# Charge and aromatic packing in a nanobody–porin interface

A surface built largely from β-strands poses an awkward chemical problem when it mixes charged and nonpolar side chains. A binder must cover the greasy patches without burying any charge or backbone polar group that lacks a partner. The target here is such a surface on a porin from Pseudomonadota, possibly one domain of the protein, and the binder is a nanobody. All structures and binding effects below are a model's predictions, presumably reasonable ones, and none has been measured.

Target sequence: NYNLLFNYKSPWGTLHTLVDVKKWGPRKAQELSIGATVPVTQAGPFRVGYTTVNRSGGPVGSGYADADDSTRVALGYVHEMSKRTALYGTYANISNKGAARSSVLYTTPTGMRGGESSSGLEVGMRHSF

Starting nanobody: QVQLQESGGGLVQAGGSLRLSCAKSGRDSDDFKLGWFRQAPGKEREFVAAIHMPNGDTNYADSVKGRFTILRDKGMNTAYLQMNSLEPEDTAVYYCAAEIFYFFSGPSETFWGQGTQVTVSS

Structure prediction before any mutation:
């Protein structure tokens, strides 16, 4: 198992990349994420992200067969009230293929079938230490 | 998975000094804070100090300002808590914490160390 993070800072914002590979027994999940953080206001950035998870090595119907992939697209805004406190809003859509069951809030909804898409809006406040 | 390795606790006389360290390993992260909380017997866990690993910004509880200093080594993903002028009231189990920030998500995620005992005697 390993991950690689790459960030490129520029005057327009920051480009983020992540590659993450997890293996256990015959099963494998490969995640590729690309995103941008754009300072659109003095109070905080706009964020966009695109993530794919390619799965393999599992039996058909297990969620880890070769066709059991997921894609997530997200947009968000962070309003920084202070160095330790921020408000945030994130909209995301996840498309699942085969028996994949990833969800926009990282929990599978009750009754969700494999291969279903979901959309969600998350708003909240973060207090950092 | 994120793992935190703490060290540096022990017994010290009042007025003495100790240095705690906390090293983060496991999943690579580019935006996180390391910090310490402490819990004395019969009391709730309380914040002590934290440092933002990318930019070095620090935050301290009022009760330790001027006596404790938090420092970072970015290359080792490690933070150090230098505790000077220790008092018996500083006696507690000290827990390292890591708060991880994600570019694609609003919420952060917090991980905890196992804790190390600091005992300050008269």
């Amino acid at each position: 198992n390993y991950n690689l993070l790459f960030n490129y800072k520029s005057p327009w914002g920051t480009l983020h990349t992540l590659v993450d590979v997890k293996k256990w027994g015959p099963r494998k999940a490969q995640e590729l994420s690309i995103g941008a953080t754009v300072p659109v206001t003095q109070a905080g950035p706009f964020r966009v992200g695109y993530t794919t998870v390619n799965r393999s090595g599992g039996p058909v119907g297990s969620g880890y067969a070769d066709a059991d992939d997921s894609t997530r697209v997200a947009l968000g805004y962070v309003h920084e009230m202070s160095k330790r406190t921020a408000l945030y809003g994130t909209y995301a859509n996840i498309s699942n293929k085969g028996a994949a069951r990833s969800s926009v809030l990282y929990t599978t909804p009750t009754g969700m079938r494999g291969g279903e898409s979901s959309s969600g809006l998350e708003v909240g406040m973060r207090h950092s230490f | 998975q994120v793992q935190l390795q703490e060290s540096g606790g022990g017994l010290v006389q009042a007025g003495g000094s100790l240095r705690l360290s906390c090293a983060k390993s496991g999943r690579d992260s580019d935006d996180f804070k390391l910090g310490w909380f402490r819990q004395a017997p019969g009391k709730e866990r309380e914040f002590v100090a934290a440092i933002h690993m990318p930019n070095g910004d620090t935050n301290y509880a009022d009760s330790v300002k001027g006596r404790f200093t938090i420092l970072r080594d970015k290359g080792m993903n490690t933070a150090y808590l230098q505790m000077n002028s220790l008092e018996p009231e500083d006696t507690a189990v000290y827990y390292c914490a890591a708060e991880i920030f994600y570019f694609f998500s609003g919420p952060s995620e917090t991980f905890w160390g196992q804790g190390t005992q600091v005992t300050v005697s008269s």

Numbering runs sequentially along each chain and follows no antibody scheme. Every change is made in the binder. Each variant is compared with the working design, the best so far, and its changes are kept only if it comes out ahead.

In the starting model, the target's C-terminal Phe129 nestles among binder Lys33, Phe37, Phe47, Ala50, Ala97 and Glu99. The binder's CDR1 loop meets the target's N-terminal strand and forms a salt bridge from Arg27 to target Asp20, while CDR3 lies across the sheet.

## The target's chain termini

Glu99→Thr + Phe101→Tyr is expected to reduce affinity sharply. In the starting design, Glu99 lies against target Ser128 and Phe129 and hydrogen-bonds to the latter's backbone, while Phe101 rests on target Arg126 and Ser128. Threonine has less reach than glutamate, and tyrosine adds a hydroxyl that needs a partner. The model cannot place this variant reliably, so the cause stays uncertain.

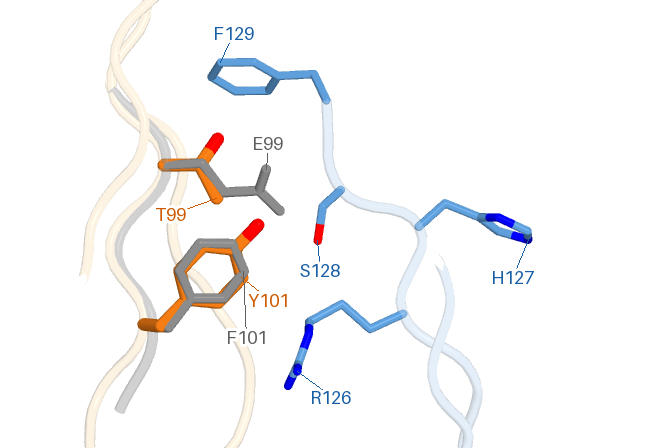
Glu99→Thr + Phe101→Tyr, overlaid on the earlier pose near target Arg126 to Phe129, with old side chains gray, new ones orange and target residues blue. Only one of the repeated predictions is pictured each time, with dashes for its possible hydrogen bonds; a bond that most other predictions lack is treated as absent in the text.

Asp28→Glu + Ser29→Tyr + Asn55→Asp comes out ahead in the prediction and becomes the working design. In CDR1, residue 28 keeps its backbone hydrogen bond to target Asn3, and residue 29 only grazes target Leu5 in either form. Residue 55, in CDR2, has no lasting contact before or after. Binder Gly106 gains a backbone bond to target Glu122 and Asp30 slips off target Leu5, but the contacts offer no clear explanation.

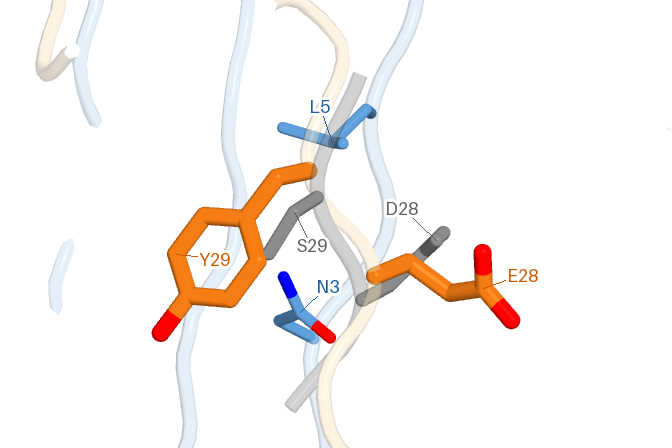
Asp28→Glu + Ser29→Tyr beside target Asn3 and Leu5.

His52→Arg + Ser108→Val is expected to enhance affinity and is carried forward. Where histidine had no stable partner, the longer, positive arginine reaches from CDR2 to form a salt bridge with target Glu80, despite nearing target Arg126. Val108, in CDR3, brushes target Arg126 to Ser128, where serine brushed only the arginine. Binder Phe104 also settles onto target Arg47, Val48 and Leu75, while Phe103 and Gly106 give up some contact. The new ion pair and aromatic packing may both contribute.

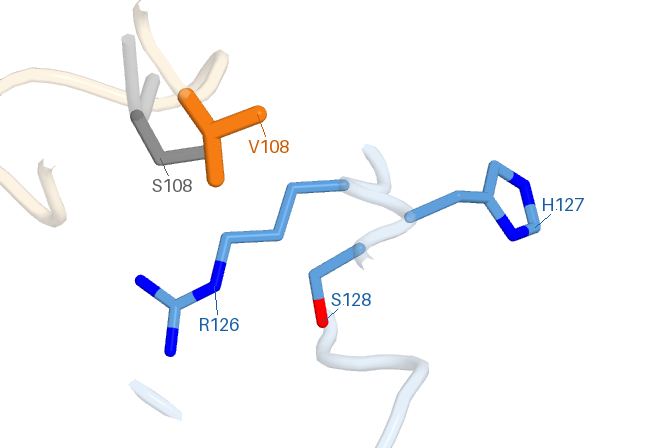
Ser108→Val next to target Arg126, His127 and Ser128.

With Lys33→Asp + Glu99→Gln + Gly106→Val, the prediction falls far behind and yields no dependable complex. Lys33 had hydrogen-bonded to target Ser128 and to the backbones of target Lys83 and Phe129, a role that a short, negative aspartate is poorly equipped to fill. Gln99 also removes a charge beside target Phe129, and Val106 adds bulk where glycine skims target Tyr88 and Arg126. Any of these could be responsible.

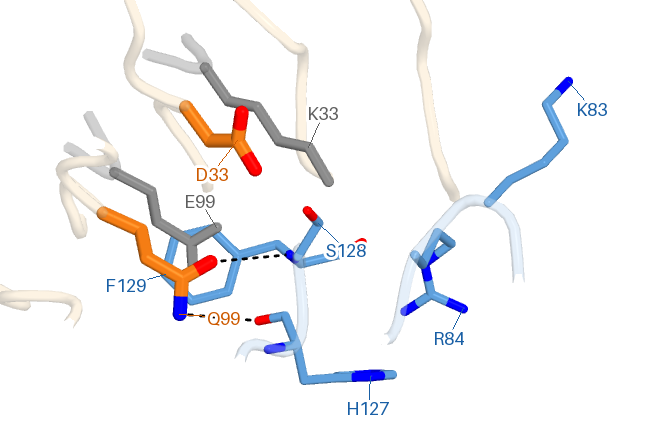
Glu99→Gln + Lys33→Asp near target Lys83, Arg84, Ser128 and Phe129.

Glu28→Asp + Pro107→Gly + Val108→Ser is expected to be a weaker binder. Residue 28 meets target Asn3 and Leu5 as before, while the smaller residues at 107 and 108 lose light contact with target Glu122, His127 and Ser128. Binder Lys33 also loses its bonds to target Lys83 and Ser128. Exchanging proline for glycine may loosen CDR3, although the simultaneous reversion of two earlier changes clouds that reading.

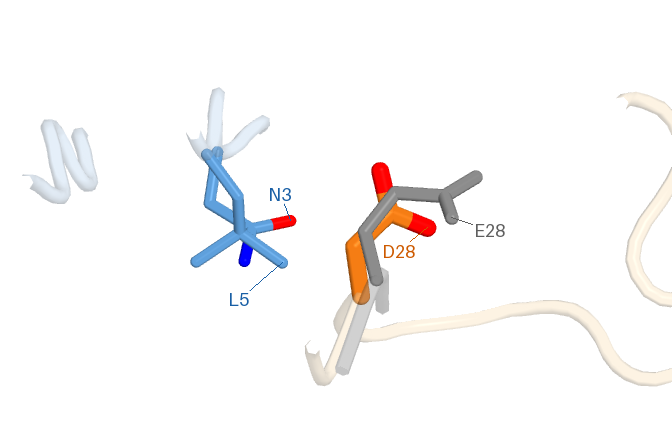
Glu28→Asp beside target Asn3 and Leu5.

## CDR3 and the face of the sheet

Glu99→Ile + Tyr102→Pro + Ser105→His + Val108→Pro comes out behind in the prediction. Ile99 still covers target Ser128 and Phe129, but its side chain cannot hydrogen-bond. Pro102, like the tyrosine, only skims target Arg47. His105 and Pro108 make firmer contact than their predecessors, the former with target Thr90 and Glu122 and the latter with target Arg126. This added packing apparently fails to offset other costs, which may include a lost bond from binder Asp30 to target Asn7.

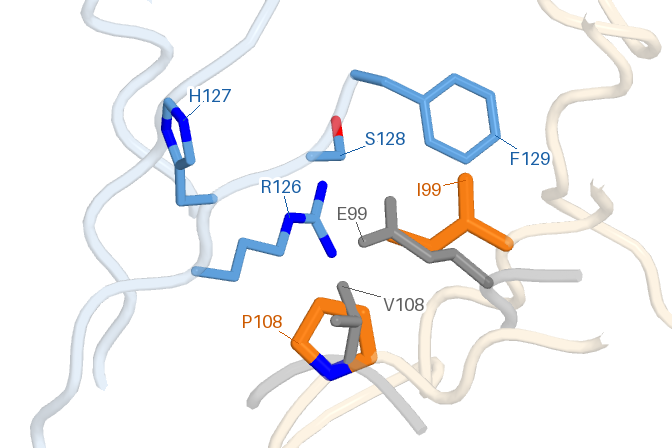
Glu99→Ile + Val108→Pro along target Arg126 to Phe129.

A large loss of affinity is predicted for Glu28→Gln + Phe103→Glu + Ser105→Tyr. Gln28 keeps the backbone bond to target Asn3, and Tyr105 trades a glancing contact with target Tyr106 for one with target Leu105. Phe103 had lain on target His16 and Arg47 and bonded to the arginine through its backbone. Glutamate abandons these contacts for a salt bridge with target Arg72, which is probably a poor substitute for a well-seated ring.

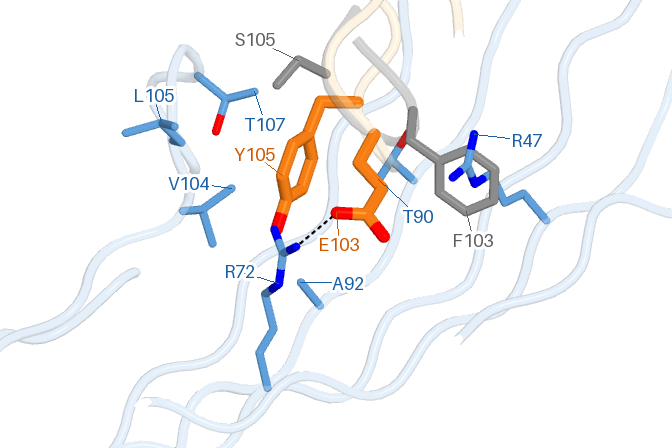
Phe103→Glu + Ser105→Tyr near target Arg47, Arg72, Thr90 and Leu105.

Glu28→Asp + Glu99→Ala + Tyr102→Pro + Val108→Ser is expected to reduce affinity. Ala99 still touches target Phe129 but gives up the hydrogen bond and the contact with target Ser128. Asp28 and Ser108 keep their predecessors' contacts, and Pro102 sits loosely by target Arg47 and Arg126. Binder Asp30 again loses target Asn7, and Phe104 leaves target Gly76. These modest losses may add up, with no single change clearly to blame.

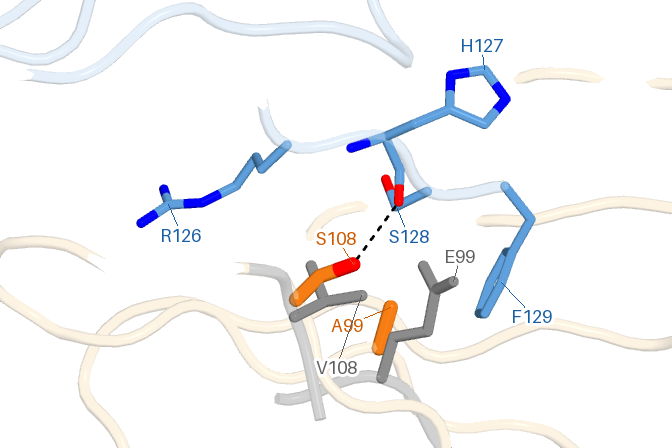
Glu99→Ala + Val108→Ser along target Arg126 to Phe129.

Weaker binding is also predicted for Glu28→Arg + Phe104→Ile + Ser105→Arg + Pro107→Met. Phe104 had spread over target Arg47 to Gly49, Ala74 to Gly76 and Thr90, where the glycines leave room for a flat ring. Isoleucine covers only target Val48, Ala74 and Leu75. Arg105 gains a salt bridge to target Glu122 and Met107 leans on target Tyr88, but Arg28 loses the bond to target Asn3, and neighboring Arg27 loses target Asp20. Reduced coverage and a disturbed CDR1 plausibly outweigh the gains.

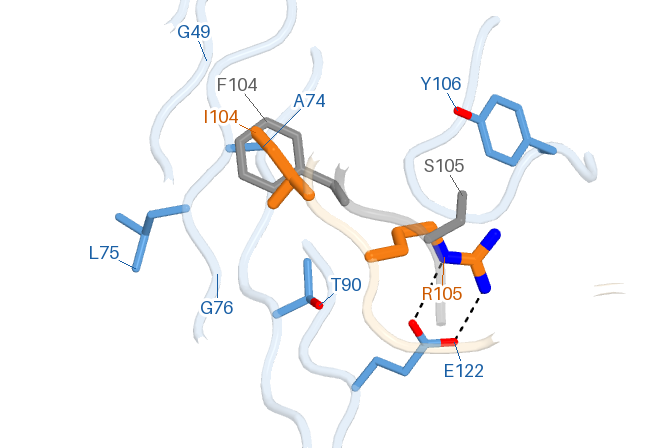
Phe104→Ile + Ser105→Arg near target Gly49, Ala74 to Gly76, Tyr106 and Glu122.

Tyr29→Lys + Ala97→Pro + Tyr102→Phe + Phe104→Thr lands far behind in the prediction, with no trustworthy placement on the target. Tyr29 and Tyr102 had only fringe contacts, with target Leu5 and Arg47 respectively, so the other changes are likelier causes. Threonine is too small to cover the patch beneath Phe104, and proline may distort the base of CDR3, where Ala97 supports target Phe129.

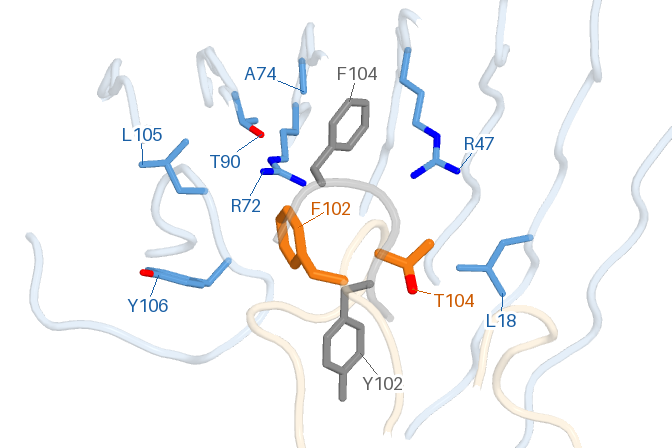
Phe104→Thr + Tyr102→Phe, overlaid on the earlier pose near target Arg47, Ala74, Thr90 and Tyr106.

## CDR1 and the contacts around target Arg126

Asp30→Phe + Glu99→Ala + Tyr102→Pro + Thr110→Glu is expected to be a stronger binder and becomes the working design. Phe30 exchanges a hydrogen bond to target Asn7 for packing on target Thr14 and His16. Pro102 now rests on target Arg126 and bonds to it through the backbone, as does Phe104, which gives up its bond to target Thr90. Ala99 retains only target Phe129, which Glu110 newly brushes, and binder Asp31 gains a salt bridge with target Arg47.

Ala99 and Pro102 also occur together in an earlier variant that falls behind, so their value seems to depend on context. Phe30 and Glu110 may supply it, but this variant also retains Glu28 and Val108, which the earlier one lacks.

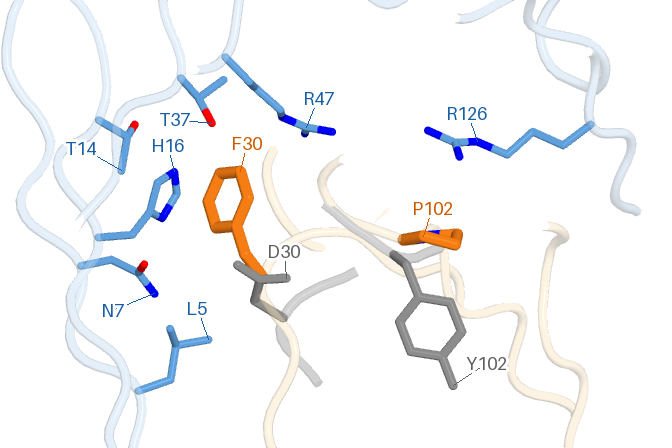
Asp30→Phe + Tyr102→Pro near target Asn7, Thr14, His16, Arg47 and Arg126.

Arg27→Tyr + Gly35→Ile + Glu110→Arg is expected to reduce affinity greatly, and the model finds no convincing arrangement. Tyrosine cannot replace the ion pair between Arg27 and target Asp20. Gly35 and Glu110 both border target Phe129, so the added bulk and reversed charge could also disturb its pocket.

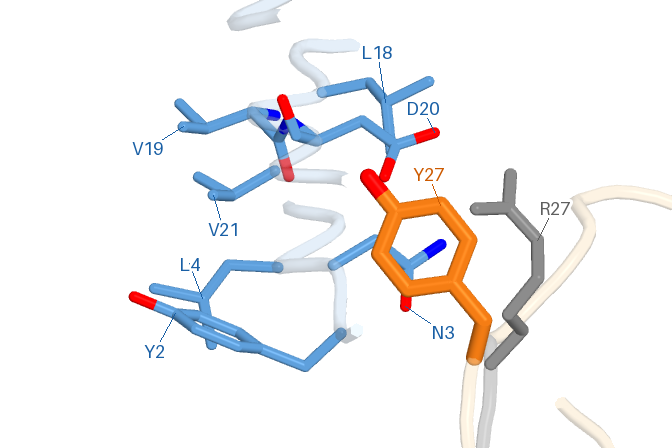
Arg27→Tyr, overlaid on the earlier pose near target Asn3, Leu18 and Asp20.

The prediction puts Asp31→Ser + Ala99→Pro + Pro102→Leu + Val108→Ile far behind, in a different binding orientation. Ser31 loses the salt bridge to target Arg47, and Pro99 no longer meets target Phe129. Leu102 moves from target Arg126 to Arg47, while Ile108 leaves target Arg126 and Ser128 for target Glu31 and Val53. Because proline restricts the backbone, moving it from position 102 to 99 may reshape CDR3.

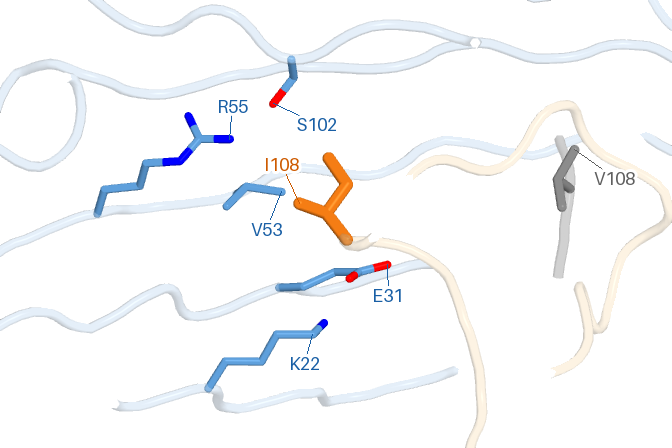
Val108→Ile near target Lys22, Glu31 and Val53, with the earlier binder overlaid on the new pose.

Gly26→Tyr + Leu34→Ile + Phe101→Tyr + Gly106→Thr is expected to be a much weaker binder. Residues 26 and 34 stay marginal to target Asn3 and Phe129 respectively. Tyr101 adds a hydrogen bond to target Ser128, and Thr106 adds one to target Glu122. However, the backbone bonds from Gly106 to target Tyr88 and Arg126 disappear, as does the hold of Pro102 on that arginine. A side chain at 106 may keep the loop's backbone from approaching closely.

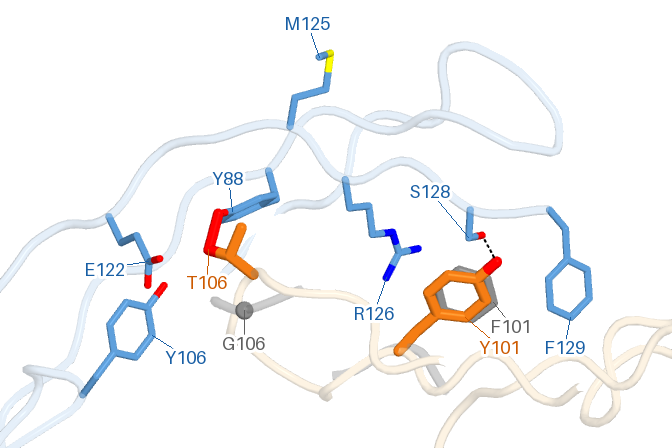
Gly106→Thr + Phe101→Tyr near target Tyr88, Glu122, Arg126 and Ser128.

## The ion pairs and their surroundings

For Arg27→Tyr + Ala99→Asn + Ser105→Asp, predicted affinity drops steeply and no reliable complex emerges. The salt bridge to target Asp20 is again removed, and Asn99 brings a polar amide to the ring of target Phe129. Ser105 now hydrogen-bonds to target Thr90 and Glu122 in the working design, so an aspartate there would probably be repelled by the glutamate.

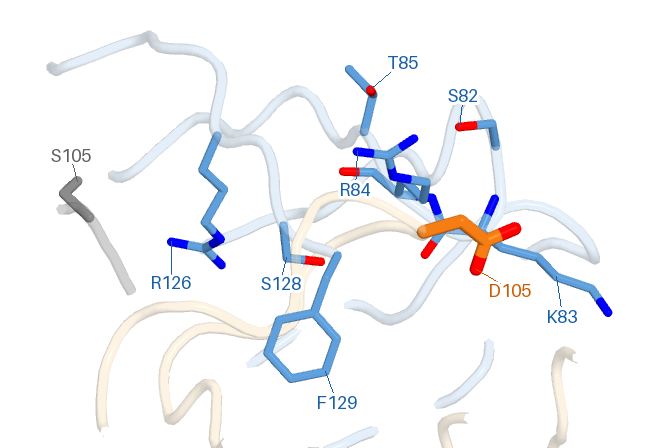
Ser105→Asp, overlaid on the earlier pose, with target Ser82 to Thr85, Arg126, Ser128 and Phe129 drawn.

Arg27→Lys + Arg52→Lys + Pro102→Trp + Gly106→Pro comes out far behind in the prediction. The lysines preserve the salt bridges to target Asp20 and Glu80, although Lys52 sits near the like charge of target Arg126. Trp102 finds no lasting partner, Pro106 merely leans on target Tyr88, and the backbone bonds from binder positions 102, 104 and 106 to target Arg126 all vanish. Retaining those ion pairs is evidently not enough, and the disrupted CDR3 is the likelier cause.

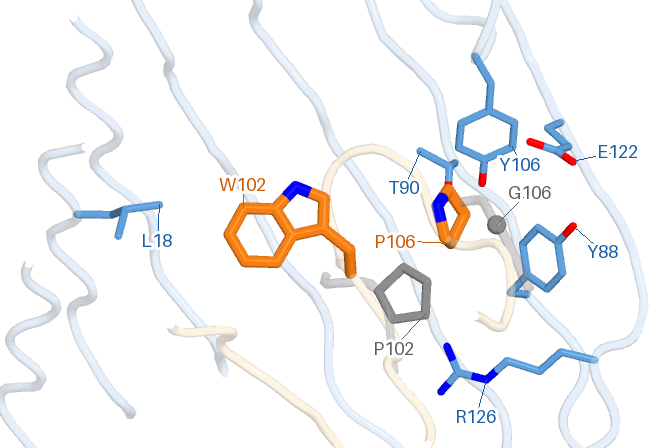
Gly106→Pro + Pro102→Trp near target Tyr88, Thr90, Glu122 and Arg126.

Arg52→Val + Glu110→Tyr is expected to reduce affinity severely. Tyr110 presses on target Phe129 more firmly than glutamate did, but the short, neutral valine forfeits the salt bridge to target Glu80. Binder Asp57 and Asn59 also release target Lys83, and Pro102 loses its bond to target Arg126. This suggests that Arg52 helps hold CDR2 in place, though Tyr110 may share the blame.

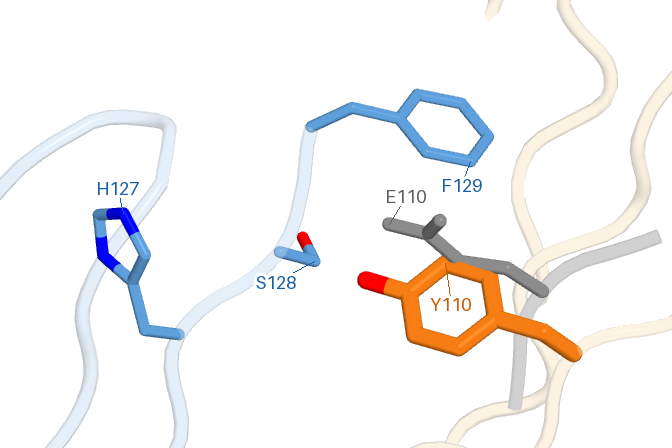
Glu110→Tyr beside target His127, Ser128 and Phe129.

## What the site asks of a binder

The best design is the one completed by Asp30→Phe + Glu99→Ala + Tyr102→Pro + Thr110→Glu, on top of Asp28→Glu + Ser29→Tyr + Asn55→Asp and His52→Arg + Ser108→Val. It comes out far ahead of the start in the prediction, and its interface is modelled with confidence.

Final nanobody: QVQLQESGGGLVQAGGSLRLSCAKSGREYFDFKLGWFRQAPGKEREFVAAIRMPDGDTNYADSVKGRFTILRDKGMNTAYLQMNSLEPEDTAVYYCAAAIFPFFSGPVEEFWGQGTQVTVSS

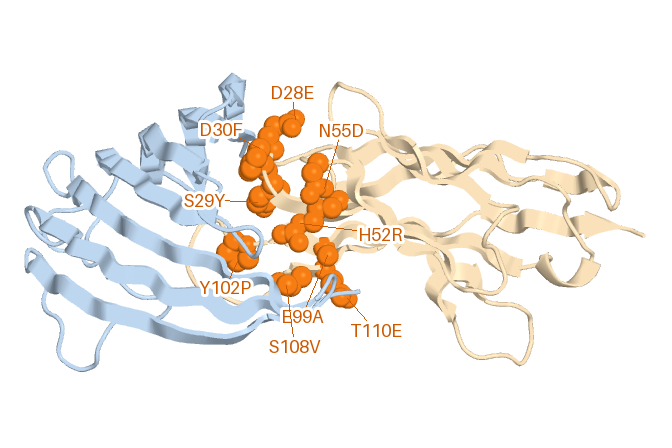
The whole final complex, with the target pale blue, the binder pale orange and side chains that differ from the start shown as orange spheres.

Since no variant tests a change alone, the preferences for individual positions are inferences. The predictions favor enclosing target Phe129 with binder Phe37 and Phe47 and small alanines at 50, 97 and 99, with Lys33 bonding to the nearby backbone. They favor aromatic rings on the sheet: binder Phe30 over target Thr14 and His16, Phe103 over target His16 and Arg47, and Phe104 over the patch around target Gly49 and Gly76.

They also favor a CDR3 whose backbone can reach target Arg126, with proline at 102, a small hydroxyl-bearing serine at 105, glycine at 106 and valine at 108. Around this core, binder Arg27 and Arg52 answer target Asp20 and Glu80, while binder Asp31 and Asp57 answer target Arg47 and Lys83.

The predictions argue against removing those paired charges, replacing the rings at binder positions 103 and 104, placing tyrosine at 101 or any side chain at 106, and introducing proline at 97 or 99. A new salt bridge or hydrogen bond is not expected to pay if it costs the broad aromatic packing or the backbone bonds that hold CDR3 to the target.